Researcher: How does a small protein grip a surface that is greasy along its middle and charged at its edges? The target is the DUF4062 domain-containing protein from Burkholderiales. Its site is mostly helical: L143, V169, L172, I175, L179, L182 and L183 offer oily surface, while E139, E176, R184 and R187 bring charge. A binder has to bury the first group without leaving the second unsatisfied.

Target sequence: MTQSIFVSSTFVDLESHRRLVRSAITKLELSFKAMEFFGALPDTPMEECLRLVRASKIFVGIIGMRYGDIDPVYGKSMTQLEYEEAQAVRLPTLMYLIDEDHHPVLPKHVDTGAGAEKLVAFKAQLKNAHVVSAFTSPEDLALKVTQDIVRLVGAMAKEPAVQALPDAVDGLMSIERVLAELLRNARPPAGA

The starting binder has 64 residues, with two helices joined by a loop.

Starting binder: QSLGEQQVDKLIAIFKKHAEKMRKAPPDDKEEDKKIEKEFQKEARKLIKEFAKLMKEEKKKKKQ

Modeller: One caution first. The structures are computed, not measured, and each change in binding is likewise read from how a structure prediction model scores that variant's interface. Whether any of these designs really binds is unknown.

Researcher: Imagine a mutant that differs from the starting binder only by D9E, on helix 1. How does its affinity for the target compare?

Modeller: Higher predicted affinity than the reference, so E9 joins the running best. D9 forms a salt bridge with the target's R151; E9 shows no steady target contact. The edit keeps the negative charge and lengthens the side chain, but the contacts don't explain the gain.

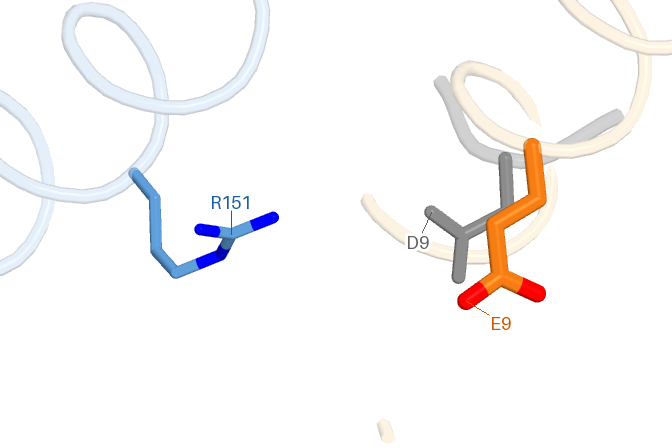
D9E near the target's R151, with the old side chain in gray, the new one in orange and the target in blue. In every panel, a dashed line is a polar contact in that particular model; the text goes by what most predictions agree on, which may be fewer bonds.

Researcher: Does F15G, in the middle of helix 1, raise, lower or preserve binding to the target?

Modeller: It lowers predicted binding, by a large margin, and the running best stays. F15 lies against the target's L143, L179, L182 and L183. With G15 the model offers no pose it trusts, so no new contacts can be read. The likely reason is size: glycine has no side chain to fill the space of an aromatic ring.

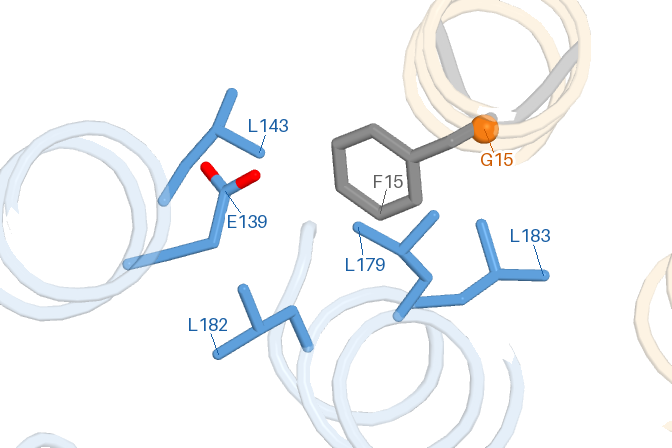
F15G, laid onto the earlier design's pose, with the target's E139, L143, L179, L182 and L183.

Researcher: Could H18M on helix 1 and P27I in the loop, made together, give the binder a tighter hold on the target?

Modeller: No, a looser hold is predicted, and the running best is unchanged. M18 still rests on the target's L183, as H18 does, and residue 27 only grazes R187 before and after. The contacts hardly move, so they don't explain the loss, and the pair can't say which edit matters.

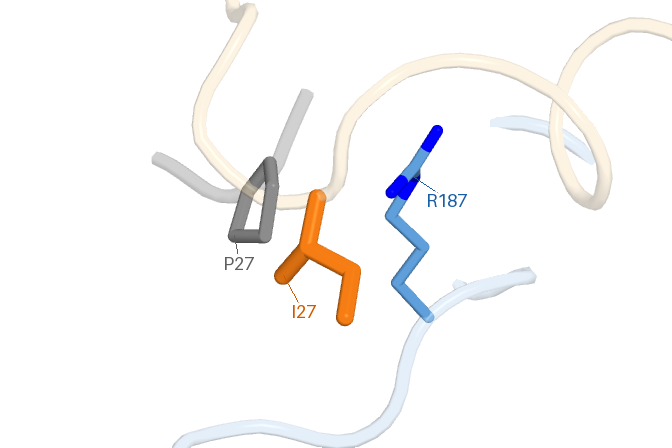
P27I in the loop, beside the target's R187.

Researcher: How does the D33N and I48V double substitution, on helix 2, alter the interaction between binder and target?

Modeller: The predicted interaction is greatly diminished; neither edit is kept. In the running best, D33 pairs with the target's R187 in a salt bridge, and I48 sits against L172 and M173. The mutant has no reliable pose. N33 lacks the charge that pairs with arginine, and V48 is slightly smaller than isoleucine. Either may contribute, but their effects aren't separated.

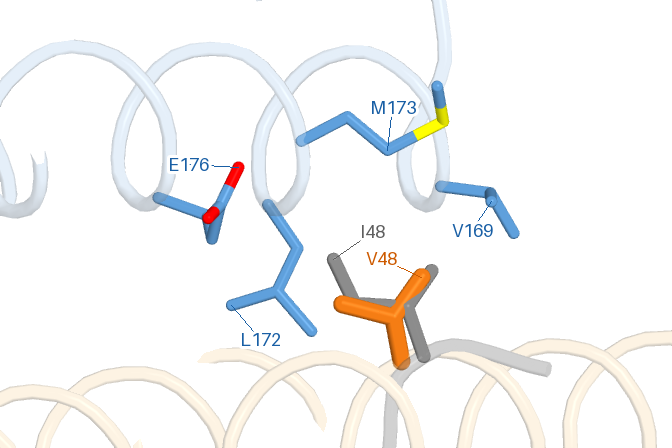
I48V, with the target's V169, L172, M173 and E176.

Researcher: Real talk, are Q41H and F51W on helix 2 bad news for binding?

Modeller: Yes, predicted binding suffers, though it doesn't collapse, and the running best stands. H41 gains a hydrogen bond to the target's E176, where Q41 has only slight contact with E176 and A180. W51 keeps F51's contacts with A168, V169 and L172, and I48 now also touches E176. On contacts alone this looks no poorer, so the drop is unexplained. Perhaps the bulkier tryptophan fits less comfortably.

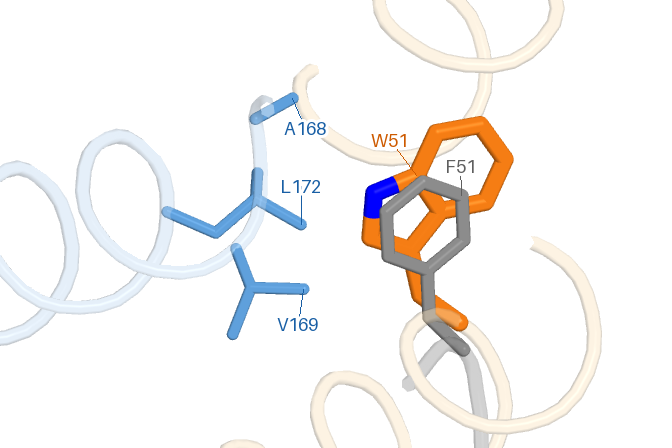
F51W, with the target's A168, V169 and L172.

Researcher: Can you tell me whether binding gets worse or better with F15K on helix 1 and A25Y in the loop?

Modeller: Worse, most likely, and by a lot, so the running best holds. F15 covers the target's L143, L179, L182 and L183, while A25 makes a hydrogen bond to R187 through its backbone. The model settles on no dependable pose for the mutant. A charged lysine is a poor match for that leucine-rich surface, which is a plausible cause, but A25Y may share the blame.

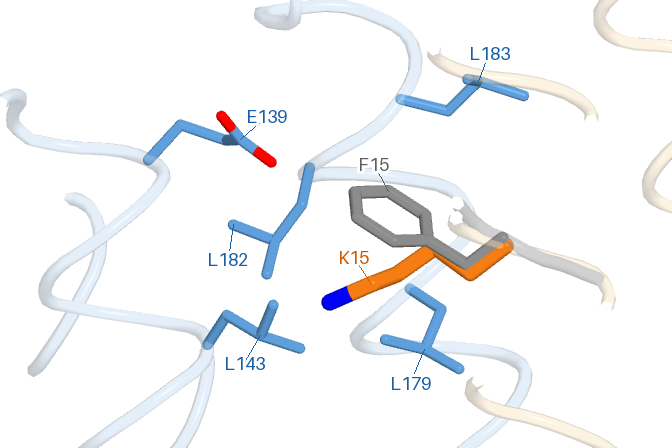
F15K, laid onto the earlier design's pose, with the target's E139, L143, L179, L182 and L183.

Researcher: Now imagine a mutant that differs from the running best by L11K on helix 1 and E37M on helix 2. How does its affinity compare?

Modeller: Much lower predicted affinity than the reference, and the running best remains. L11 nestles against the target's I175 and L179; E37 lies along R184. No trustworthy pose comes back for the pair. K11 would put charge against oily side chains, and M37 would remove a negative charge near an arginine. Both are reasonable suspects, with nothing here to separate them.

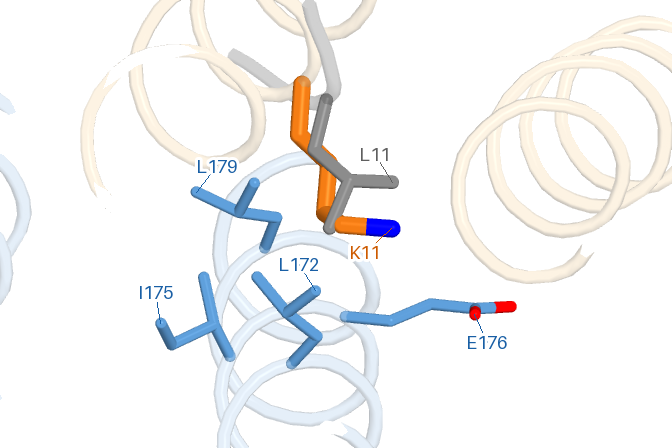
L11K, with the target's L172, I175, E176 and L179.

Researcher: Do I12N and F15V, both on helix 1, raise, lower or preserve binding?

Modeller: They lower it sharply, by prediction, so neither is carried forward. I12 touches the target's L143 and Q147, and F15 covers L143, L179, L182 and L183. The mutant's pose can't be relied on. N12 swaps an oily side chain for a polar one, and V15 is oily but much smaller than phenylalanine. Lost greasy contact is the likely theme, shared between the two edits.

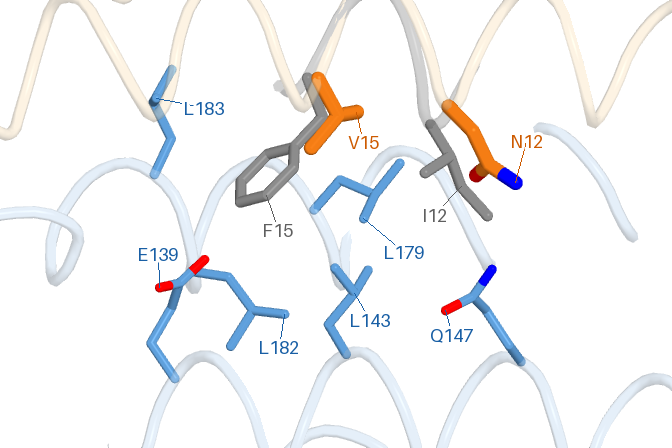
I12N and F15V, laid onto the earlier design's pose, with the target's E139, L143, Q147, L179, L182 and L183.

Researcher: Could Q41D and F51M on helix 2 give the binder a tighter hold?

Modeller: No, a far looser hold is expected, and the running best stays put. Q41 lightly touches the target's E176 and A180; F51 presses on A168, V169 and L172. The model has no confidence in where the mutant sits. D41 would bring a negative charge near E176, also negative, and M51 gives up the aromatic ring. Either could hurt.

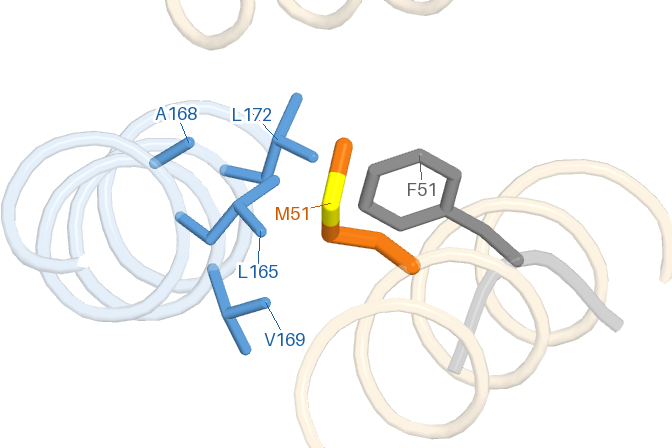
F51M, with the target's L165, A168, V169 and L172.

Researcher: How does A25D, alone in the loop, alter the interaction?

Modeller: The predicted interaction is severely diminished, so A25 stays. Its backbone forms a hydrogen bond to the target's R187, and with D25 the pose is no longer credible. This one is puzzling: an acid near an arginine should attract it. Simple charge doesn't explain the result, and neither do the contacts.

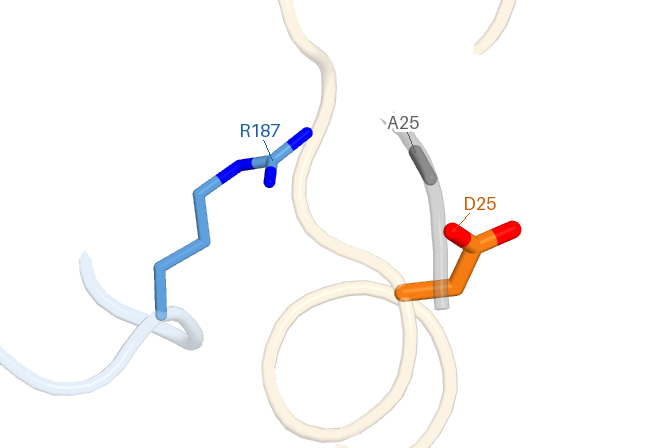
A25D, laid onto the earlier design's pose, beside the target's R187.

Researcher: Real talk, are F15Y and A19E on helix 1 bad news for binding?

Modeller: No, good news: predicted binding rises, and both edits enter the running best. Y15 keeps all of F15's contacts, with the target's L143, L179, L182 and L183. Residue 19 stays at the fringe of L183 and A186. Tyrosine retains the aromatic ring, which probably explains why the edit is tolerated, but the listed contacts don't show where the gain comes from.

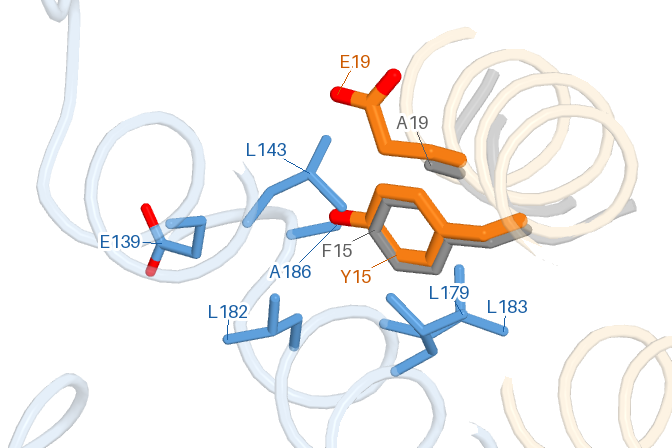
F15Y and A19E, with the target's E139, L143, L179, L182, L183 and A186.

Researcher: Does binding get worse or better with E19A on helix 1, which restores the alanine, plus A52E on helix 2?

Modeller: Better, most likely, and the running best takes both. Residue 19 still only skims the target's L183 and A186, and E52 rests on V169 as A52 does. The visible change is at Y15, which now reaches E139 with a hydrogen bond and forms another to the backbone of L182. Those polar contacts may account for the gain, but how the two edits bring them about is unclear.

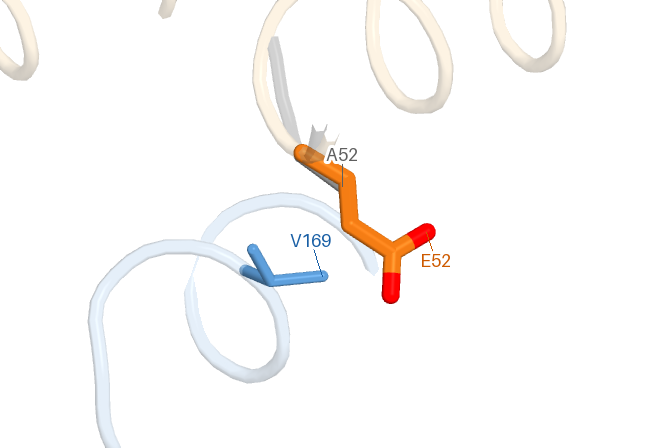
A52E, beside the target's V169.

Researcher: Imagine a mutant that differs from this running best only by L11Q. How does its affinity compare?

Modeller: Far lower predicted affinity than the reference, so L11 stays. It sits against the target's I175, E176 and L179, and Q11 leaves the model without a convincing pose. Glutamine is about leucine's size but polar, so the probable cause is the loss of oily character. No other edit clouds this one.

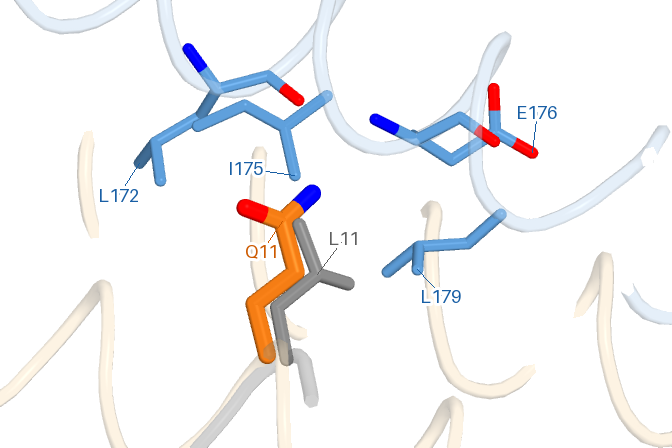
L11Q, laid onto the earlier design's pose, with the target's L172, I175, E176 and L179.

Researcher: Do L11F and R23F, both on helix 1, raise, lower or preserve binding?

Modeller: They lower it heavily, by prediction, and the running best is kept. F11 holds L11's contacts and adds the target's L172. R23, however, has a salt bridge with E139 and a side-chain hydrogen bond to the backbone of A186; F23 loses both and leans on P188 instead. Y15 also loses E139 and the backbone of L182, while E37 gains a salt bridge with R184. The lost polar contacts point towards R23F, though L11F isn't cleared.

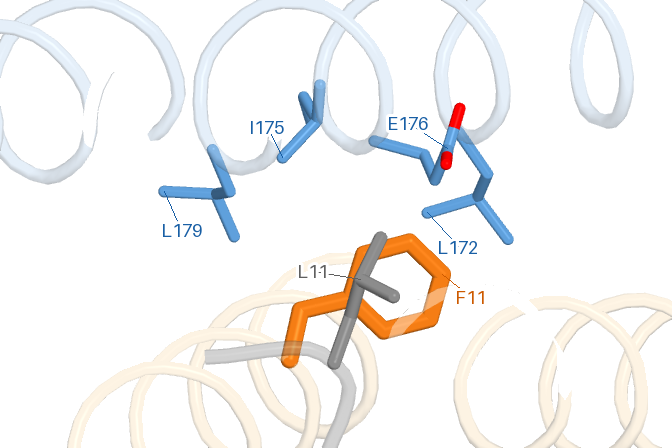
L11F, with the target's L172, I175, E176 and L179.

Researcher: Could P26I in the loop give a tighter hold?

Modeller: No, the hold is predicted to stay similar, so P26 remains. Its backbone hydrogen bond to the target's R187 disappears, and I26 makes only marginal contact there. That bond seems to contribute little on its own.

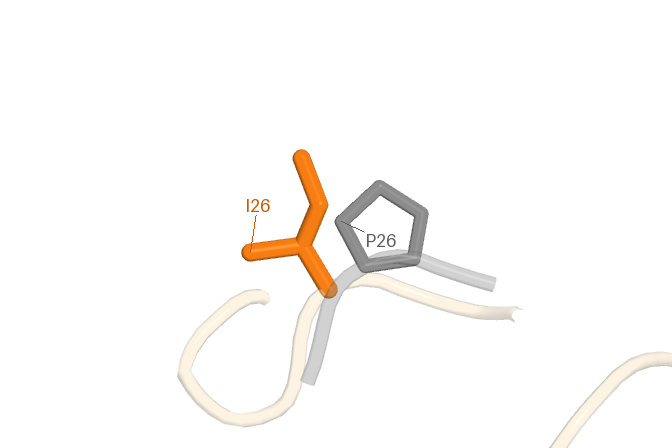
P26I in the loop, with no target residue close enough to be drawn.

Researcher: How does L11I alter the interaction?

Modeller: It leaves the predicted interaction about unaltered, and L11 is retained. I11 trades the target's I175, E176 and L179 for L172. Elsewhere, E37 gains a salt bridge with R184 and I48 loses E176. Isoleucine is as oily as leucine and similar in size, which probably explains the tolerance.

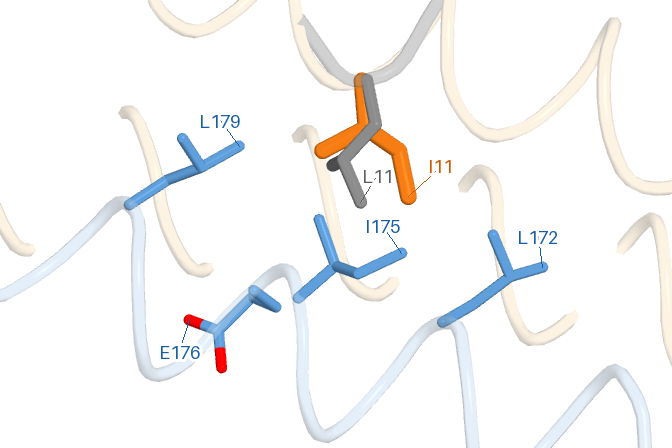
L11I, with the target's L172, I175, E176 and L179.

Researcher: Real talk, are I12Y on helix 1 and P27Y in the loop bad news?

Modeller: No, it's neutral news by prediction, and the running best doesn't change. Y12 keeps the target's Q147, drops L143, and picks up I175 and L179. Y27 settles onto R187, while P26 loses its backbone bond to that residue. V8 and L11 both gain L172. The new contacts may offset the lost ones.

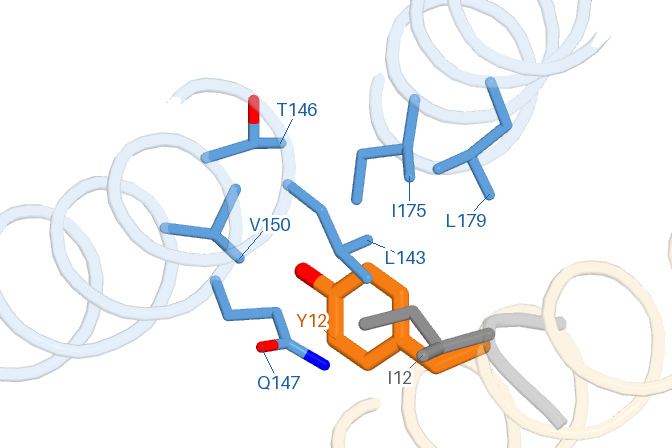
I12Y, with the target's L143, T146, Q147, V150, I175 and L179.

Researcher: And I12Q with R23K, both on helix 1: worse or better?

Modeller: Worse, most likely, and by a wide margin, so neither is adopted. Q12 gains a hydrogen bond to the target's Q147 but loses L143. K23 keeps the positive charge, yet it loses the salt bridge with E139 and the bond to the backbone of A186, touching only A186. Both positions lose something, so the blame can't be divided.

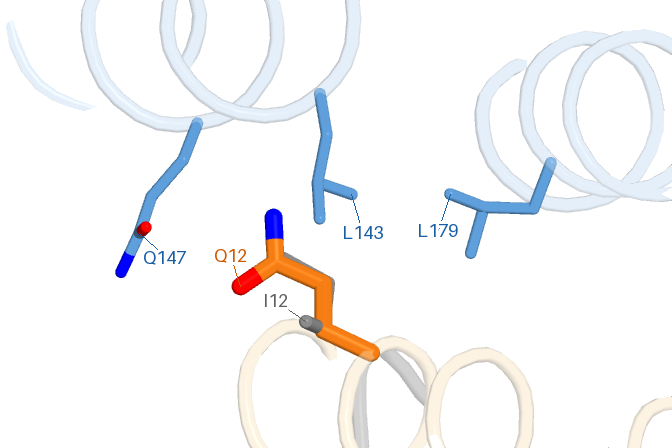
I12Q, with the target's L143, Q147 and L179.

Researcher: Which design stands at the end, and what does it teach?

Modeller: The best is the starting binder with D9E, F15Y and A52E, predicted to bind far better than the start.

Final binder: QSLGEQQVEKLIAIYKKHAEKMRKAPPDDKEEDKKIEKEFQKEARKLIKEFEKLMKEEKKKKKQ

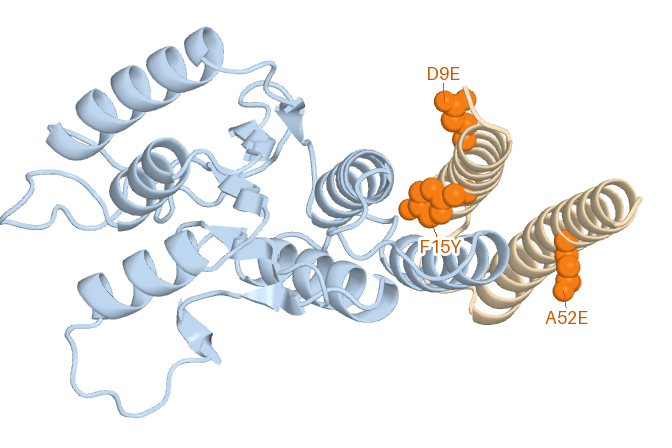
The whole final complex, with the target in pale blue, the binder in pale orange and the changed side chains as orange spheres.

The predictions favor an oily core on helix 1. Position 11 wants leucine or isoleucine; glutamine alone is enough to ruin it. Position 15 wants a large aromatic: glycine alone fails badly, and lysine and valine fail in pairs. Tyrosine can also reach E139. Position 12 accepts isoleucine, and apparently tyrosine, while asparagine and glutamine appear only in failing pairs.

On helix 2, keeping F51 and I48 against the V169, L172 and M173 stretch looks prudent, though every test there came with a second edit. The same doubt covers the charged rim, where R23 faces E139, D33 faces R187 and E37 lies by R184. Keep those charges, and don't assume lysine can replace R23.

In the loop, avoid aspartate at 25, while 26 tolerates change. Glutamate is favored at 9, for reasons the contacts don't show. More contacts don't guarantee a better prediction: the F51W and L11F mutants keep theirs at those positions and still fall behind.